A methionine, with its long, flexible, nonpolar side chain, stood out on a helix of the target, an HPr domain-containing protein from Eubacteriales. An isoleucine and a second methionine lay close by.

Target sequence: MIVKDIEVQVSDNGAHLIAMLVQLASQFKSKINIKKQDKMVNAKSIMGMMAIGLTPGQNIEVNIEGEDETAAAESIENYLHGSK

Starting minibinder, 94 residues: DNFKYFKVDVDYDDYYIYVTINGKTVKFPKGDYKKYGVFSQLQKDEKTVDIAVFDEDDGGNTPYEGKIKLKDLGVDVDDKDLKDNKMISKTVDN

Predicted starting complex, target first:
């Protein structure tokens, strides 16, 4: 199980950021959860992720558990750290 | 494995964005967007297809949201392996 504290550094709007993150997370077999303010949400759920929201400058905790957890963690961190 | 997959199609006119899933159409207001993102997602636990429509070019956060029950799509899911996250981008002139 990988637990990472990640700062959201992409400057996309929140809806697009969330949609892309959900699509990215859905490519992996690992269970992926985003924790924010004592709420934990499945990163593969578009409605769950929209409900908690993500904005640039926030710190979130990402919990990843599964066979591909290392690849999933790298991909998510790279995305959130601004490939731009 | 996806023979029960619903087909997602996006169209528009001067006033609306139309998202059609297995013959059922949901419409959303057409803003002044140049490019629309449409994300559809199967929610197995809720037995719905969730729809988010957003402006791909806008830095703001203004998604439209919709839900369609699977039973209304003609899909009665014992199809436990249905996976249909579908992202469609549509460029429109405003």
């Amino acid at each position: 199980m990988i637990v990472k504290d990640i700062e959201v550094q992409v400057s996309d709007n929140g809806a697009h950021l969330i949609a892309m993150l959900v699509q990215l997370a859905s490519q992996f077999k690992s269970k992926i959860n985003i924790k924010k303010q004592d709420k934990m949400v499945n990163a593969k759920s578009i409605m769950g992720m929209m409900a908690i929201g993500l904005t640039p400058g926030q710190n979130i905790e990402v919990n990843i558990e599964g066979e591909d957890e290392t690849a999933a963690a790298e991909s998510i961190e790279n995305y959130l750290h601004g490939s731009k | 494995d996806n023979f029960k997959y619903f087909k997602v199609d996006v169209d528009y006119d001067d006033y609306y964005i139309y998202v059609t899933i297995n013959g059922k159409t949901v419409k959303f207001p057409k803003g002044d967007y140049k490019k629309y993102g449409v994300f559809s997602q199967l929610q197995k636990d809720e037995k719905t297809v969730d729809i988010a429509v957003f402006d791909e070019d806008d830095g703001g956060n203004t998604p439209y949201e919709g839900k369609i029950k699977l039973k209304d799509l003609g899909v009665d899911v014992d199809d436990k392996d249905l996976k249909d996250n579908k992202m469609i981008s549509k460029t429109v002139d405003n």

All structures and binding effects described here were computed, not measured in a laboratory. Each round made substitutions in the parent, the best design up to that point, and compared the variant with it.

## Round 1: A52D

Carrying A52D in strand 5, the binder was predicted to bind less well than the parent. Neither design had a dependable placement on the target, so the cost of exchanging a methyl group for a charged side chain could not be traced to contacts. The binder kept Ala52.

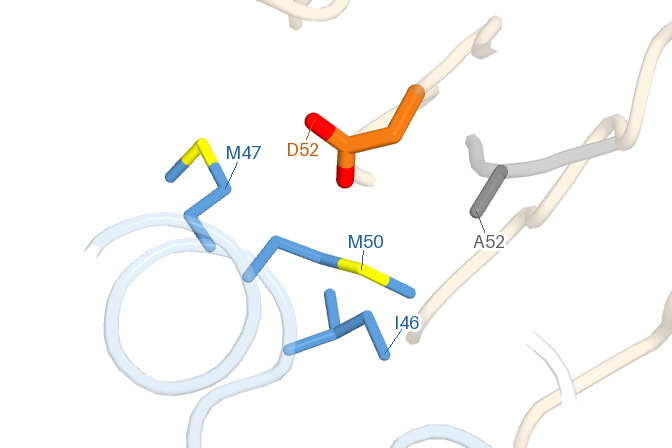
A52D with target Ile46, Met47 and Met50; close-ups show the old side chain in gray, the new one in orange and target residues in blue. Dashes in these pictures mark polar contacts in a single prediction; only those that persist from model to model count as bonds in the text.

## Round 2: Q41L+Q43E

Incorporating Q41L+Q43E in strand 4 reduced the predicted affinity. One glutamine became nonpolar and the other acidic, leaving neither side chain able to donate a hydrogen bond. With the binding geometry still uncertain, neither change could be singled out, and both were dropped.

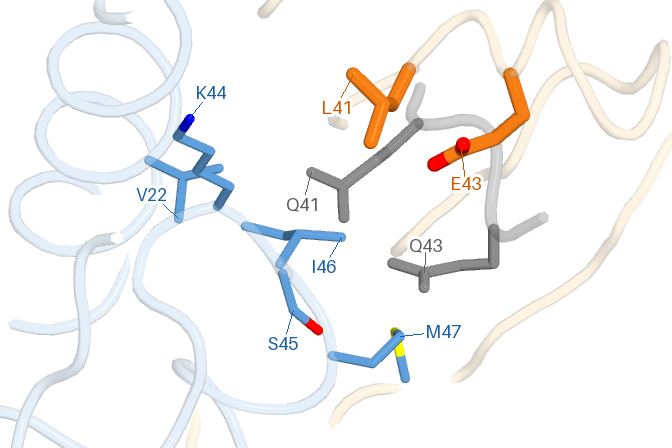
Q41L+Q43E with target Val22, Lys44, Ser45, Ile46 and Met47.

## Round 3: A52Y+P63K

The binder with A52Y+P63K underperformed the parent in the prediction. The pair put a bulky aromatic ring on strand 5 and replaced a rigid loop proline with a flexible, charged lysine. Again there was no reliable interface to interpret, and the starting design remained the parent.

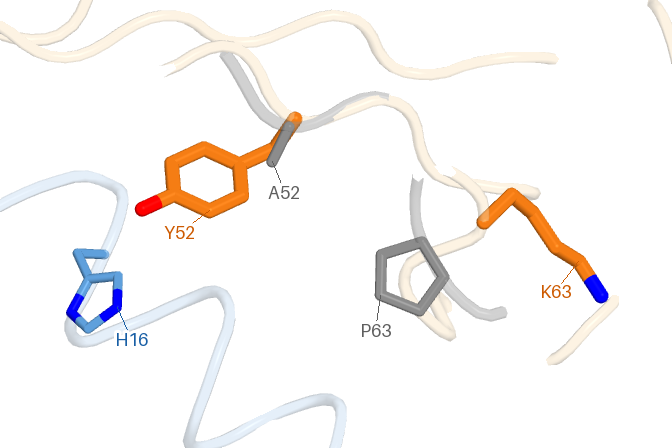
A52Y+P63K with target His16, the old binder laid onto the new pose.

## Round 4: S40A

Upon S40A in strand 4, the modelled complex formed more readily. The binder now had a definable position, although its Ala40 made no lasting contact with the target. Removing the hydroxyl may have helped indirectly, by settling the strand. S40A was carried forward.

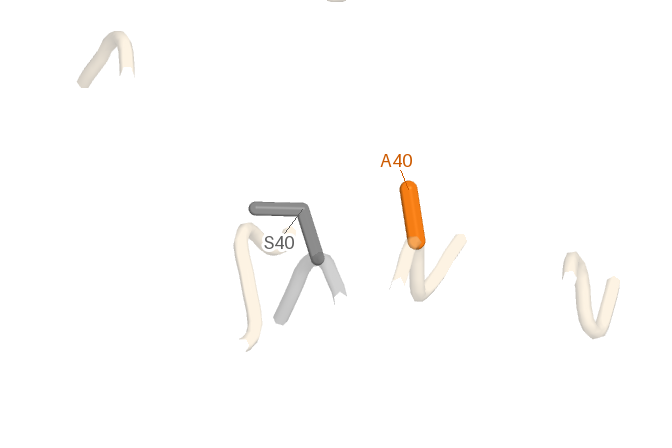
S40A, with no target residue near enough to draw.

## Round 5: E65Q

Compared with the parent, the binder carrying E65Q in strand 6 showed a gain in predicted affinity. The glutamate had rested against target Met47; glutamine did so too and added a hydrogen bond to that residue's backbone. An amide can donate to a backbone carbonyl whereas a carboxylate cannot, which plausibly explained the gain.

Elsewhere, binder Gln43 gained a hydrogen bond to the backbone of target Lys44, while binder Glu56 lost a backbone hydrogen bond to target Asn13. This variant became the parent.

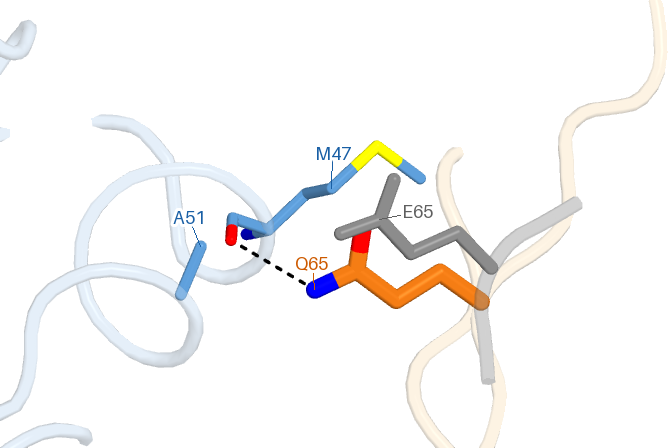
E65Q with target Met47 and Ala51.

## Round 6: T62L+K67I

Carrying T62L+K67I, the binder was greatly impaired in predicted binding. Its loop residue Thr62 had lain against target Met50, and its Lys67, in strand 6, against target Met47. Neither replacement held a contact, despite being more hydrophobic.

Hydrogen bonds also vanished between binder Glu56 and target His16, binder Gly59 and target Ala15, and binder Gln65 and target Met47. The pair was discarded.

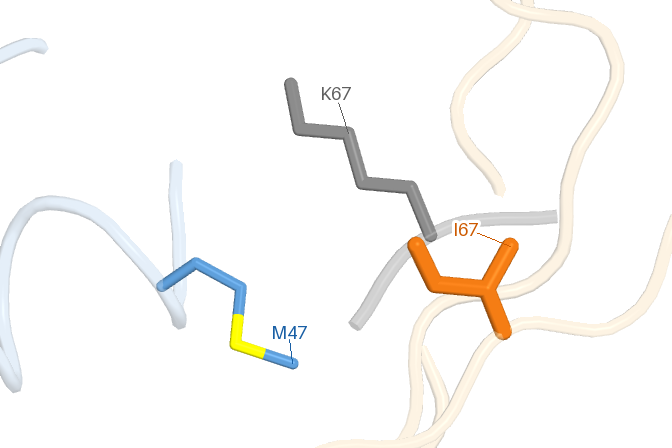
K67I with target Met47.

## Round 7: D11E

Incorporating D11E in strand 1 lowered the computed affinity. Neither acid steadily touched the target, yet binder Gln65 lost its hydrogen bond to the backbone of target Met47. The contacts did not reveal how an extra methylene caused this. The binder kept Asp11.

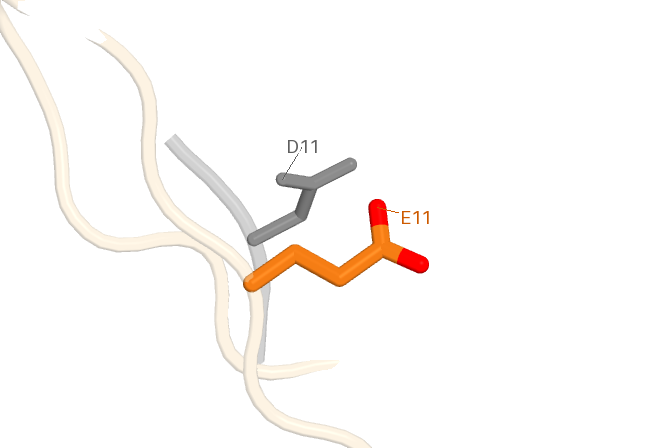
D11E, with no target residue close enough to show.

## Round 8: N61Q+Y64L

The binder with N61Q+Y64L was predicted to outbind the parent. Neither loop position 61 nor position 64 in strand 6 consistently engaged the target, before or after, so the contacts left the gain unexplained. Both substitutions were carried forward, their separate contributions unknown.

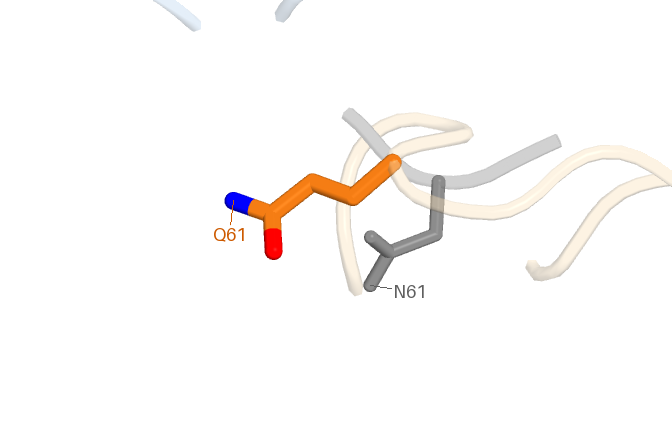
N61Q, with no target residue within drawing distance.

## Round 9: F54L

Upon F54L in strand 5, the modelled complex formed far less readily. Leucine still met target Ala15 and Met50, as phenylalanine had. However, the backbone hydrogen bond between binder Gly59 and target Ala15 disappeared, as did the bond from binder Gln65 to target Met47. The broad, flat ring may have maintained a spacing that those bonds needed. The binder kept Phe54.

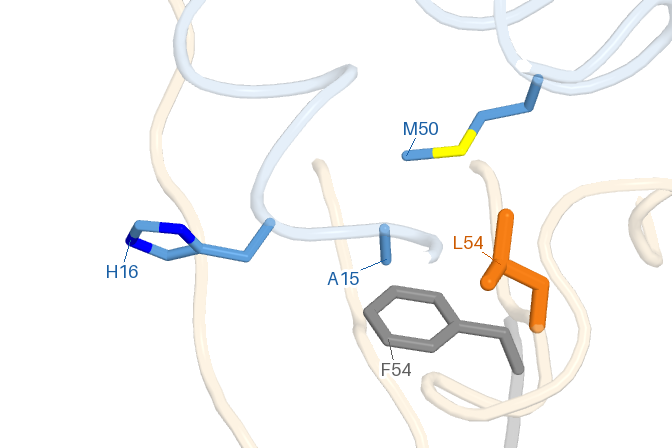
F54L with target Ala15, His16 and Met50.

## Round 10: D50V+A52V

Compared with the parent, the binder carrying D50V+A52V in strand 5 showed a large loss of predicted affinity. Binder Asp50 had leaned on target Met47, while binder Ala52 had made no persistent contact. With both valines present, the binder could no longer be placed reliably. This round alone could not apportion the loss, and the parent stayed.

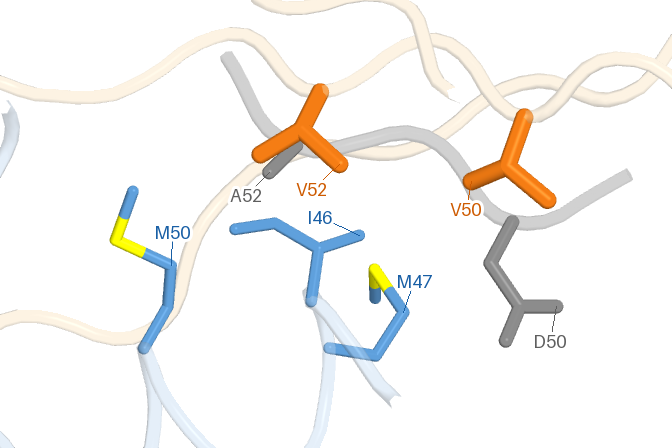
D50V+A52V with target Ile46, Met47 and Met50.

## Round 11: Q41R+N85R

Carrying Q41R+N85R, the binder was predicted to bind much more weakly. Its Gln41, in strand 4, had hydrogen-bonded to the backbone of target Lys44 and Ile46 and nestled against that isoleucine. Its Asn85, in strand 7, had only grazed target Ser26 and Lys44.

The variant had no well-defined binding mode and was dropped. Long, positive side chains may have fitted poorly so near the target's backbone and lysine.

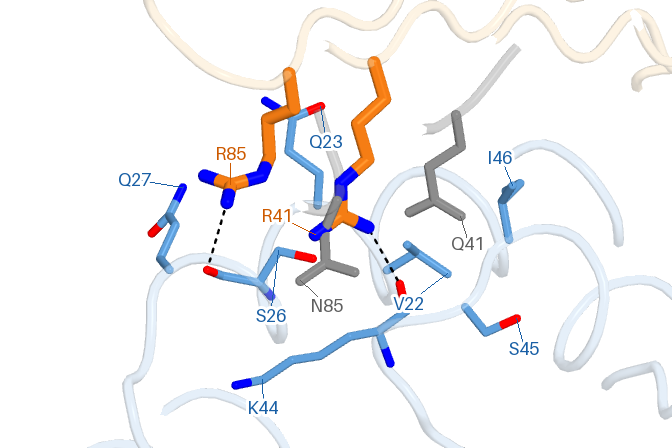
Q41R+N85R with target residues including Gln23, Ser26, Lys44 and Ile46.

## Round 12: N85T

Incorporating N85T sharply reduced the predicted affinity. The threonine brushed target Gln23 and Ser26 instead of Ser26 and Lys44, and the binder shifted. Its Phe39 left target Ala15 and Met50 for Val22, and its Glu56 lost the hydrogen bond to target His16. Even a lightly touching residue could apparently influence how the whole binder sat. Binder Asn85 was retained.

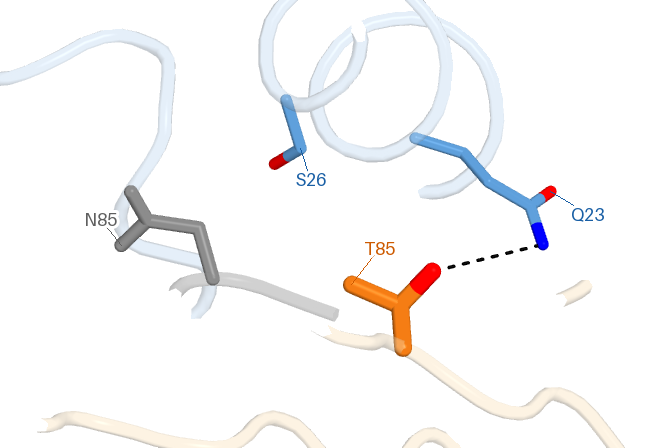
N85T with target Gln23 and Ser26, the old binder laid onto the new pose.

## Round 13: D45E+A52V

The binder with D45E+A52V outbound the parent in the prediction. Loop position 45 had no stable target contact with either acid. Binder Val52, unlike alanine, reached target Ile46, Met47 and Met50, although binder Phe39 lost touch with target Ala15.

A compact, branched hydrocarbon plausibly suited this nonpolar patch, but valine was never tested alone. The result also suggested that the loss in round 10 came from D50V or from that particular pairing. Both substitutions were carried forward.

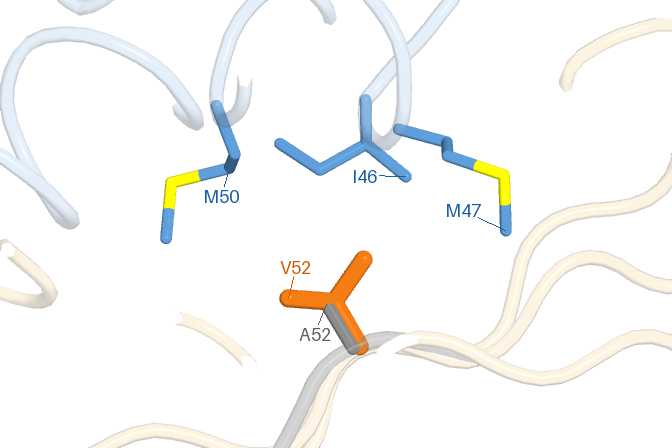
A52V with target Ile46, Met47 and Met50.

## Round 14: V52T+E56L

Upon V52T+E56L, the modelled complex formed much less readily, and its geometry became uncertain. Threonine resembled valine in shape but introduced a hydroxyl where the binder had met target Ile46, Met47 and Met50. In the loop, leucine could not reproduce the glutamate's hydrogen bond to target His16. Either change could have mattered, and neither was kept.

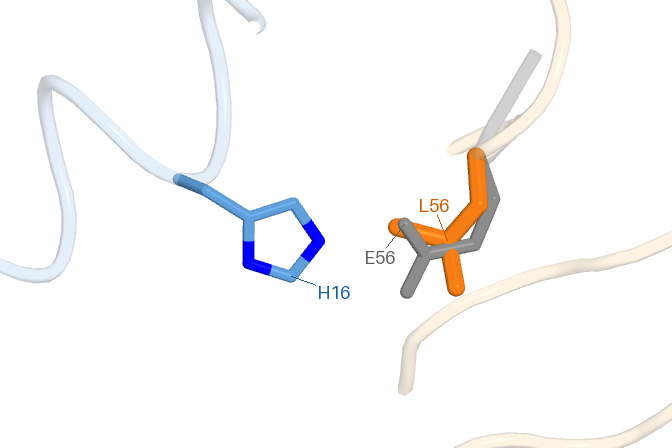
E56L with target His16, the variant laid onto the parent's pose.

## Round 15: V52N+Q65L

Compared with the parent, the binder carrying V52N+Q65L showed a steep loss of predicted affinity, with no trustworthy placement. Asparagine put a polar amide where valine had met the target's nonpolar patch, and leucine removed the amide of binder Gln65, which in this parent simply lay against target Met47. Burying an unpaired polar group is costly and may have contributed. The parent was unchanged.

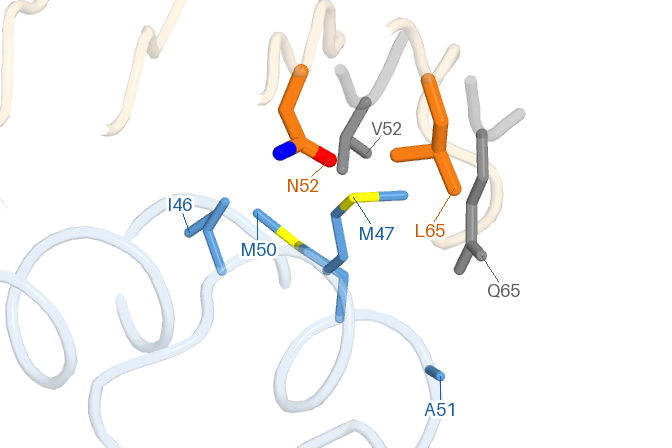
V52N+Q65L with target Ile46, Met47, Met50 and Ala51.

## Round 16: F39L+N85Y

Carrying F39L+N85Y, the binder was severely impaired in predicted binding. Its Phe39, in strand 4, had spanned target Ala19, Ile46 and Met50, whereas leucine reached only Ile46. At binder position 85, tyrosine kept the contact with target Lys44 and added Ser26. Lost nonpolar coverage may have outweighed that addition, though the tyrosine could itself have been harmful. Both were rejected.

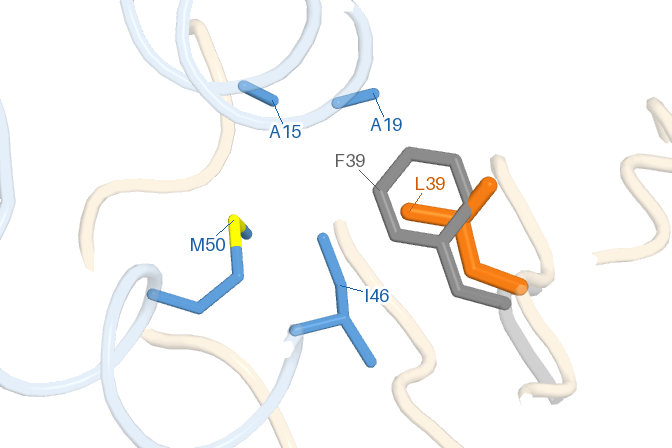
F39L with target Ala15, Ala19, Ile46 and Met50.

## The resulting design

The best design was the one from round 13. It carried S40A+D45E+A52V+N61Q+Y64L+E65Q, had a confidently modelled interface, and was predicted to bind far better than the start.

Final sequence: DNFKYFKVDVDYDDYYIYVTINGKTVKFPKGDYKKYGVFAQLQKEEKTVDIVVFDEDDGGQTPLQGKIKLKDLGVDVDDKDLKDNKMISKTVDN

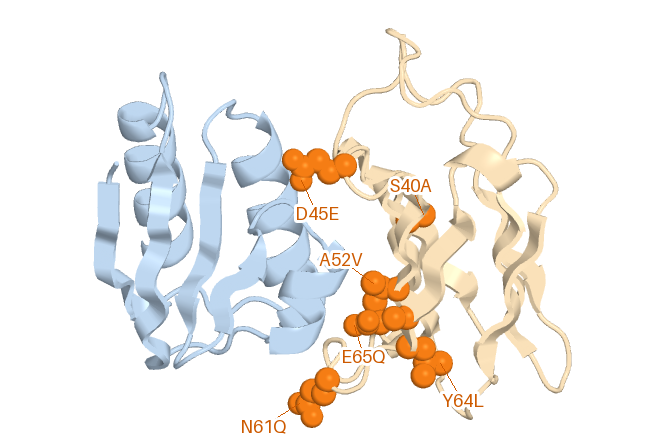
The whole final complex, with the target in pale blue, the binder in pale orange and side chains that differ from the start as orange spheres.

## What the target wanted

The predictions favored nonpolar cover over the target's helical Ile46, Met47 and Met50. On the binder, this meant a compact valine at 52 and aromatic rings at 39 and 54, which also reached target Ala19 and Ala15, respectively. Binder Asp50, Gln65 and Lys67 gathered around target Met47, binder Pro63 met target Met50, and binder Met87 lay across target Ala19, Gln23 and Ile46.

Around that core, the favored design used polar groups. Binder Gln41 and Gln43 hydrogen-bonded to the target backbone at Lys44, with Gln41 also bonding at Ile46. Binder Glu56 bonded to target His16, and the backbone of binder Gly59 to that of target Ala15. Neutral amides were preferred at binder positions 65 and 85.

The predictions argued against leucine at binder position 54, threonine at 85 and aspartate at 52. Evidence from paired substitutions, which was less specific, also discouraged other polar residues at 52, a smaller side chain at 39, replacing the glutamine at 41, and adding hydrophobic residues at 50, 56, 62, 65 or 67. Positions without steady target contacts moved predicted binding in both directions, so even conservative substitutions there could not be assumed neutral.